# Nanobody design against a DUF3577 domain

A glutamate in a loop just past a short helix is the landmark of this site on a DUF3577 domain-containing protein from Gammaproteobacteria. The starting nanobody meets it with CDR3, through a salt bridge and a hydrogen bond, while CDR1 and CDR2 touch nearby strands and loops. All structures and outcomes here are model predictions, and none has been checked by experiment.

Target: MSKPTENTTTSSATAENNRYFNEYANGIGYLNSIREFGAEGKPERYAAQVSVIQGPADNVHYEYHDLVISSETVLGVVLEHREAIEAEDANVLIRFNMANPRAKAFIYKQGERAGELGAAIGGFLTRIHSMKINGELVYEDQRTFDDHEGTPQVANG

Starting nanobody: QVQLVESGGGLVQAGDSLRLSCAASGLIFSLADMGWFRQAPGREREFVASINPLGGGTYGTDSVKGRFAISRDNAKNTMYLQMNSLKPEDTAVYYCAASLKPRPPGTFSYWGQGTQVTVSS

Predicted starting complex, target first:
Amino acid sequence: MSKPTENTTTSSATAENNRYFNEYANGIGYLNSIREFGAEGKPERYAAQVSVIQGPADNVHYEYHDLVISSETVLGVVLEHREAIEAEDANVLIRFNMANPRAKAFIYKQGERAGELGAAIGGFLTRIHSMKINGELVYEDQRTFDDHEGTPQVANG
Amino acid sequence: QVQLVESGGGLVQAGDSLRLSCAASGLIFSLADMGWFRQAPGREREFVASINPLGGGTYGTDSVKGRFAISRDNAKNTMYLQMNSLKPEDTAVYYCAASLKPRPPGTFSYWGQGTQVTVSS
Repeated sequence: MSKPTENTTTSSATAENNRYFNEYANGIGYLNSIREFGAEGKPERYAAQVSVIQGPADNVHYEYHDLVISSETVLGVVLEHREAIEAEDANVLIRFNMANPRAKAFIYKQGERAGELGAAIGGFLTRIHSMKINGELVYEDQRTFDDHEGTPQVANG
Repeated sequence: QVQLVESGGGLVQAGDSLRLSCAASGLIFSLADMGWFRQAPGREREFVASINPLGGGTYGTDSVKGRFAISRDNAKNTMYLQMNSLKPEDTAVYYCAASLKPRPPGTFSYWGQGTQVTVSS
């Protein structure tokens, strides 16, 4: 007599091997452009370029973030408003969540620092809570719990 | 239709002070990142200072930061540059710049015509 149920237990053990460790943050920033990227022959991937507001309310500064958009929900919102995000005559402000911040280096491509080495915060843009265009609210996520869509998660056994 | 108009330039002596103004129209000033640049004859335009919509200032060099102060008055749609302890090296055309896309320094979409500042020894 074979014991077929033992293979089902092995599937549960496989879930233990997919452990992920994630770090989460949230912020407010200006969504200034969308960067397209990807491997040849693959679907386009997107990153949001966000000037995140930091510091005291009367002396804030910007920390440049380059956040991969792997959430379908966030991508839908961003693509719907892409024209304003790319337009130089529109101001786009978001409240957002991100995952897995990491330092990354880049070379300035234009402006006064073109050719110089810069640093940015990489990671994943996991949620947009709200978006304002020129001070007008155009999108608000109605969910009342945290959502980390588009980040690695431990598979449920 | 964005217009940026600089004023307050002129001829002064080393050690003097000047205050430049930039009057803005045709954009939502309270949402704009604003900046000052300068260009001396035969040289590249260089960043002097910027001020974000919330009032945070950034300066191009420590020498400028110690002598120059940027400010804004959103009720008057005007940005200012207070220049103290002027040196002949500060002689340049000073340009006002603006962007509705606040970014790290060096990226602006709109530019004024400039105002001449001349500092004699």

Residues are numbered sequentially along each chain, not by an antibody scheme. Every change is in the binder, and each trial starts from the best design so far.

## L31Y

Here L31Y is examined, and predicted binding is greatly diminished. Leu31 in CDR1 rests against the target's Asn91 and Asn134. The tyrosine variant has no reliable modelled placement, so its contacts are unknown, but the larger, rigid ring may not fit this spot. Leucine stays.

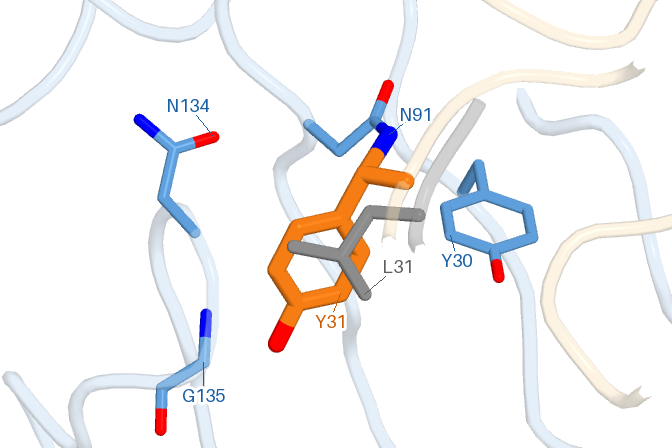
L31Y beside target Tyr30, Asn91, Asn134 and Gly135, with the old side chain gray, the new one orange and target residues blue. Each close-up shows one of several predicted models, with close polar atoms joined by dashes; the text counts only contacts that most of the models share.

## Y110I

In the Y110I variant, the predicted bond with the target is far weaker than in the best design so far. Tyr110 in CDR3 only grazes the target's Glu88 and Asp89, and the variant cannot be placed with confidence. Such light contact does not explain the loss, though the tyrosine may help support CDR3. It is retained.

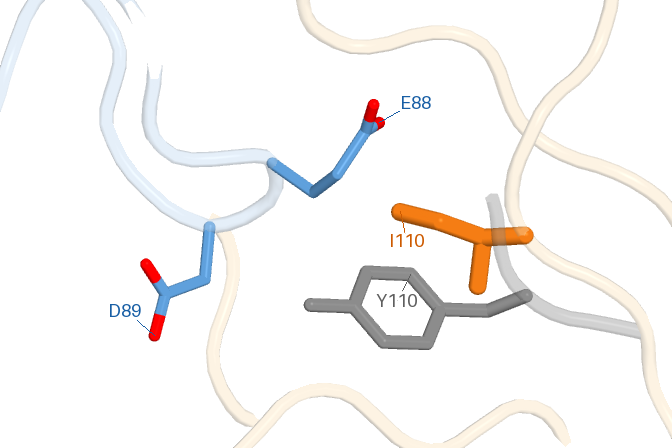
Y110I near target Glu88 and Asp89.

## K101R

The binder is altered by K101R, and its modelled grip loosens sharply. Lys101 in CDR3 lies against the target's Asn32, Glu88 and Ala90 and hydrogen-bonds to the backbone of Ala84, Ile85, Ala87 and Ala90, where the helix ends. Arginine yields no dependable pose despite keeping the charge. Lysine's compact ammonium group probably fits among these backbone oxygens in a way that a broad, flat guanidinium cannot, and lysine is kept.

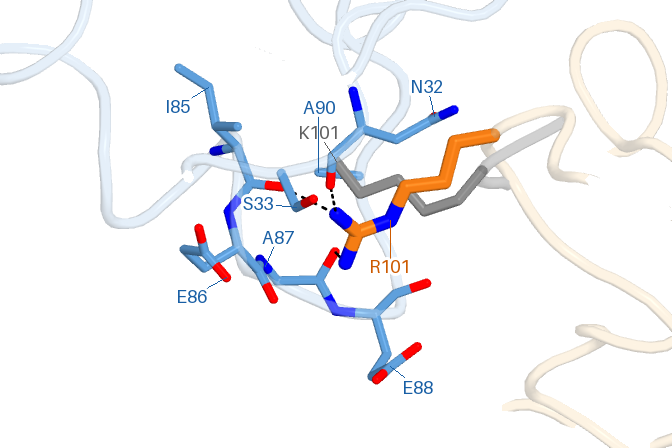
K101R amid target Asn32 and the stretch from Ile85 to Glu88.

## G56A

G56A leaves the nanobody a weaker predicted binder. Gly56 in CDR2 brushes the target's Asn59 and Val60, and with alanine the docking becomes uncertain. The loop may need a backbone shape that favors glycine, or may lack room for a side chain. The change is dropped.

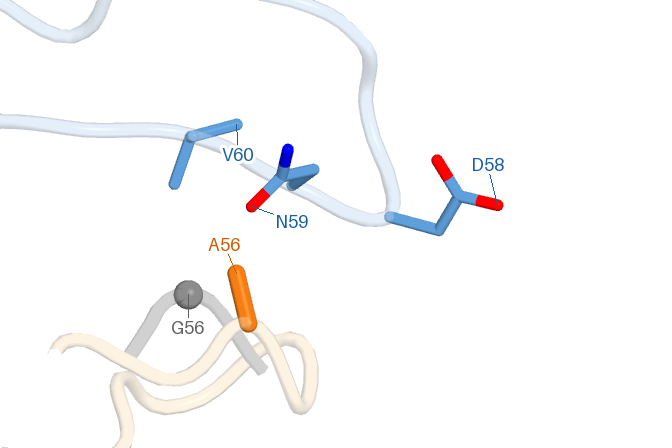
G56A next to target Asp58, Asn59 and Val60.

## G56P

With G56P, the binder likely ranks far below the best design so far. Again, no trustworthy pose replaces glycine's light touch on target Asn59 and Val60. Proline adds bulk and restricts the backbone more than alanine does, which fits either explanation. Gly56 remains.

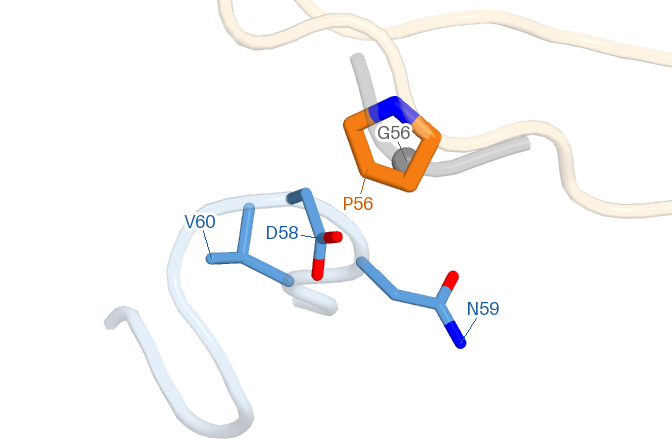
G56P next to target Asp58, Asn59 and Val60.

## K101E

Basically, K101E pushes predicted binding steeply downward, and the variant finds no convincing position. A carboxylate cannot donate lysine's hydrogen bonds to the target backbone, and it would probably be repelled by those oxygens and by the target's Glu88. The change is discarded.

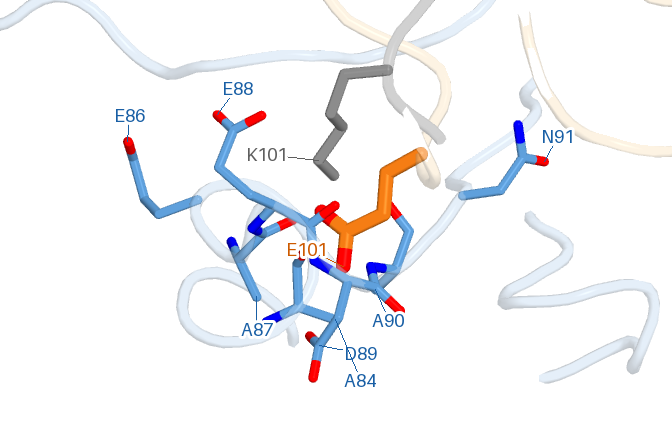
K101E laid onto the earlier design's pose, near target Ala84, Glu88 and Ala90.

## L54F

Here L54F is examined, and predicted binding is enhanced. Leu54 in CDR2 touches the target's Ile53, while phenylalanine keeps that contact and also reaches Val60. The broader ring plausibly covers more of this hydrophobic patch. L54F is carried forward.

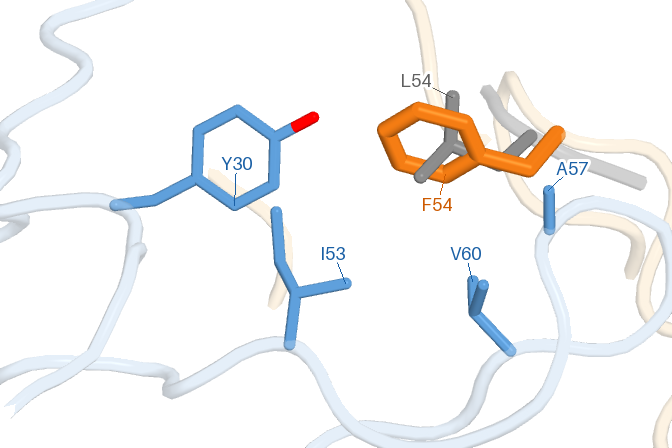
L54F with target Tyr30, Ile53, Ala57 and Val60.

## F54H/L100S

In the F54H/L100S variant, the computed bond is far weaker than in the best design so far. Beforehand, Phe54 covers target Ile53 and Val60, while Leu100 in CDR3 leans on target Asp89 and hydrogen-bonds through its backbone to Asn91. The variant's placement is unreliable. Both changes trade nonpolar surface for polar groups, so either could be responsible, and neither is kept.

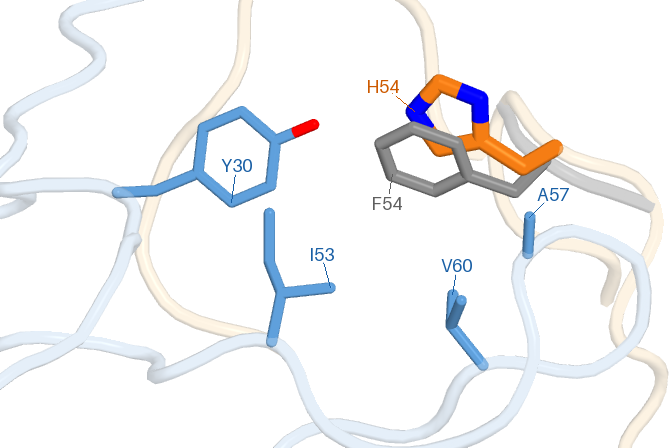
F54H laid onto the earlier design's pose, near target Ile53 and Val60.

## N52Q/L100I

The binder is altered by N52Q/L100I, and its predicted grip loosens greatly. Asn52 in CDR2 hydrogen-bonds to the backbone of the target's Val60 and sits against Tyr62. No credible pose emerges for the variant. Glutamine may overshoot that bond, or isoleucine's branch near the backbone may disturb position 100's bond to target Asn91. The trial cannot separate these possibilities, and both changes are dropped.

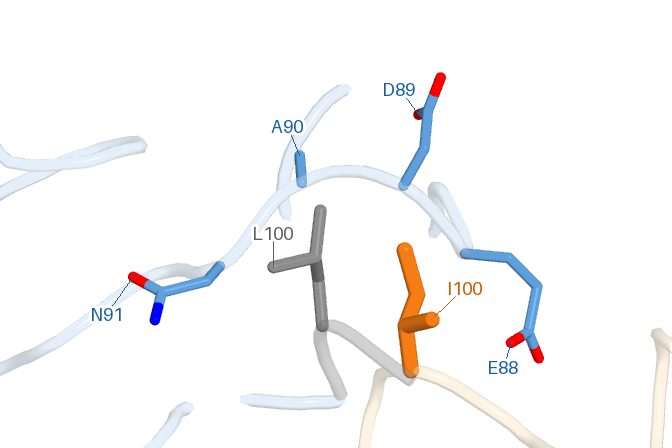
L100I beside target Glu88, Asp89, Ala90 and Asn91.

## P105G

P105G leaves the nanobody a stronger predicted binder. Pro105 in CDR3 has no consistent target contact, and glycine just brushes the target's Arg113. That touch hardly explains the gain. Removing the proline ring frees the backbone and exposes an amide hydrogen, which may let CDR3 settle against this target loop. P105G is carried forward.

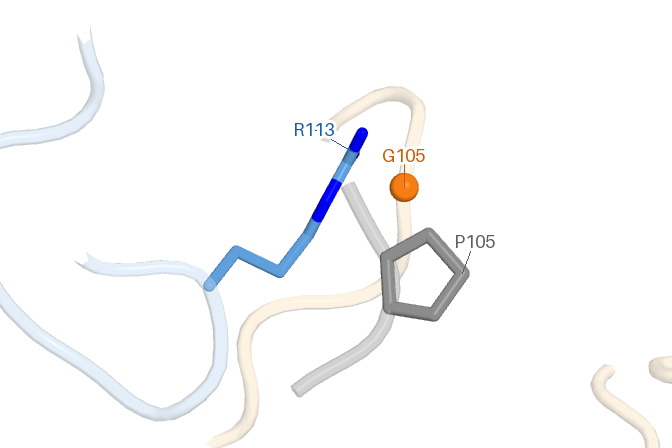
P105G near target Arg113, with the old binder laid onto the new pose.

## K101D

With K101D, the binder likely ranks far below the best design so far. Aspartate is short and negative, it cannot replace lysine's bonds to the target backbone around the helix end, and the variant has no well-defined pose. Together with arginine and glutamate, this suggests that both charge and shape matter here. Lys101 stays.

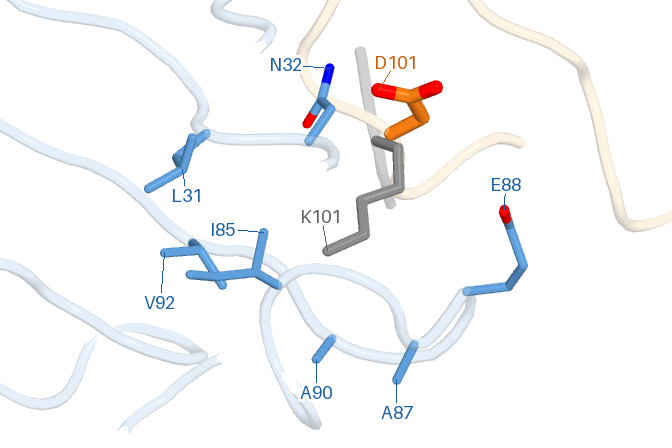
K101D laid onto the earlier design's pose, near target Asn32, Ile85, Glu88 and Ala90.

## N52W

Basically, N52W pushes predicted binding downward. Tryptophan lies against the target's Val60 and Tyr62 but loses asparagine's hydrogen bond to the Val60 backbone. The added bulk apparently does not make up for that polar contact, so Asn52 is retained.

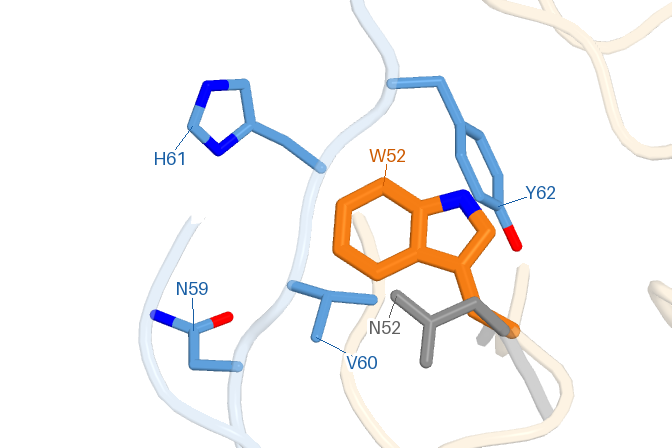
N52W along target Asn59, Val60, His61 and Tyr62.

## N52G/L100F

Here N52G/L100F is examined, and predicted binding is diminished. Gly52 loses the hydrogen bond to target Val60 and scarcely reaches Tyr62. Phe100 keeps the Asp89 contact and the backbone bond to target Asn91, and now presses against Asn91 too. Elsewhere, binder Ile28 leaves target Asn134 and binder Phe54 leaves target Ile53. The missing hydrogen bond is a plausible cause, but phenylalanine may also shift the binder. Neither change is kept.

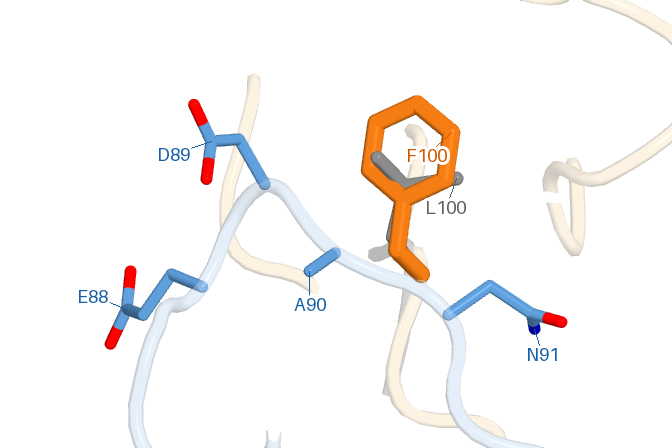
L100F beside target Glu88, Asp89, Ala90 and Asn91.

## G106L/T107I

In the G106L/T107I variant, the predicted bond is stronger than in the best design so far. Neither original CDR3 residue contacts the target consistently. Leu106 now rests on the target's Glu112 and Ile107 on Gln110, although binder Pro104 loses contact with target Tyr62. These long polar target residues have carbon stems on which aliphatic side chains can lie, which may explain the gain. Both changes are carried forward, with their separate contributions unknown.

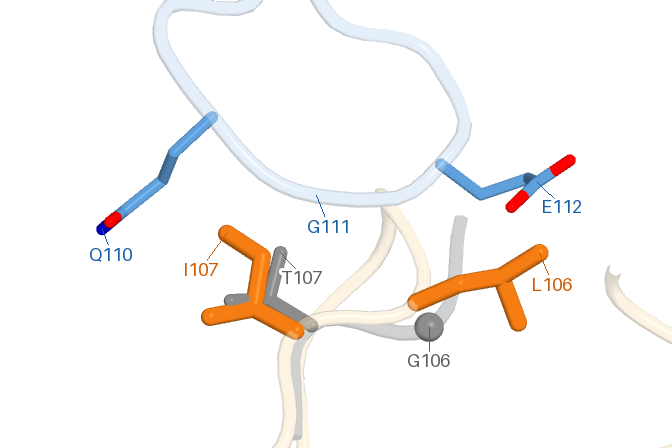
G106L/T107I against target Gln110, Gly111 and Glu112.

## S99T

The binder is altered by S99T, and its modelled grip tightens. Ser99 in CDR3 makes no steady target contact, and threonine only skims the target's Glu88. However, binder Leu100 gains contact with target Ala90 and Asn91, and binder Asp33 with target Tyr62. The extra methyl group may work indirectly by steadying the base of CDR3. S99T is carried forward.

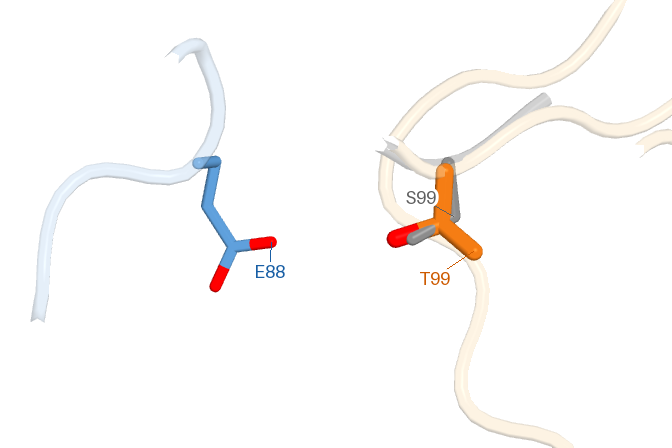
S99T near target Glu88.

## I107N

I107N leaves the nanobody about as good a predicted binder as before. Asparagine contacts the target's Gln110 and Gly111 just as isoleucine does, and binder Pro104 gains contact with target Phe106. Position 107 therefore seems not to need a hydrophobic side chain. With no clear advantage to the change, Ile107 stays.

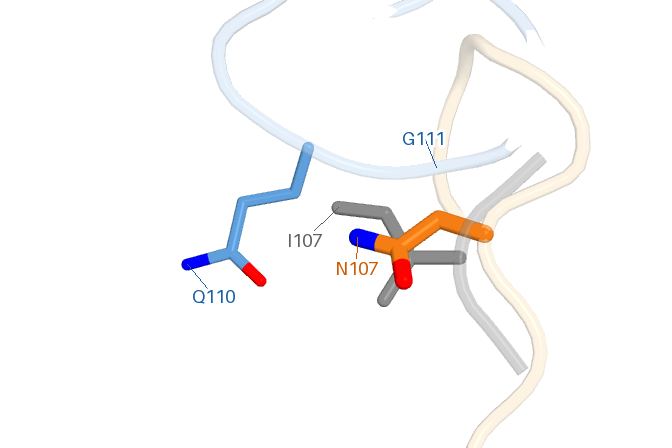
I107N against target Gln110 and Gly111.

## The resulting design

The best design overall carries L54F/S99T/P105G/G106L/T107I. It is predicted to bind far better than the starting nanobody, and its interface is modelled with confidence.

Final nanobody: QVQLVESGGGLVQAGDSLRLSCAASGLIFSLADMGWFRQAPGREREFVASINPFGGGTYGTDSVKGRFAISRDNAKNTMYLQMNSLKPEDTAVYYCAATLKPRPGLIFSYWGQGTQVTVSS

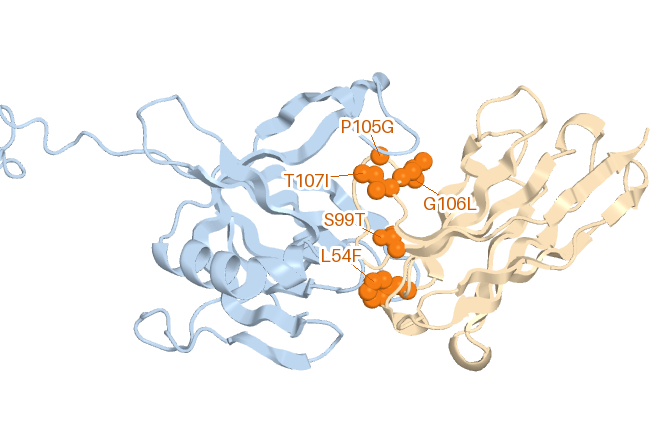
The whole final complex, with the target pale blue, the binder pale orange and the side chains that differ from the start as orange spheres.

## What this target wants from a binder

The predictions favor an interface centered on CDR3, with the binder's Lys101 bonded to the target backbone at the helix end. Around it in the final model, binder Arg103 forms a salt bridge with target Glu88, to which binder Ser109 and Tyr110 also hydrogen-bond. The backbones of binder Leu100 and Pro102 bond to target Asn91 and to Asn32 and Ser51, respectively. Threonine is preferred to serine at binder position 99.

Facing the target loop from Gln110 to Arg113, the predictions favor glycine at 105, whose backbone ends up bonded to Glu112 and Arg113, followed by leucine and either isoleucine or asparagine. The binder's framework residues Phe37 and Arg45 also meet target Glu112. In CDR2, the models favor a short hydrogen-bonding Asn52, a nonpolar Phe54 over target Ile53 and Val60, and glycine at 56.

The predictions argue against arginine or an acidic residue at binder position 101, tyrosine at 31, tryptophan at 52, and alanine or proline at 56. They also disfavor isoleucine at 110, a reminder that a lightly touching residue can still matter. Replacements of Leu100 appear only in pairs, each predicted to bind worse, so keeping leucine is the cautious choice.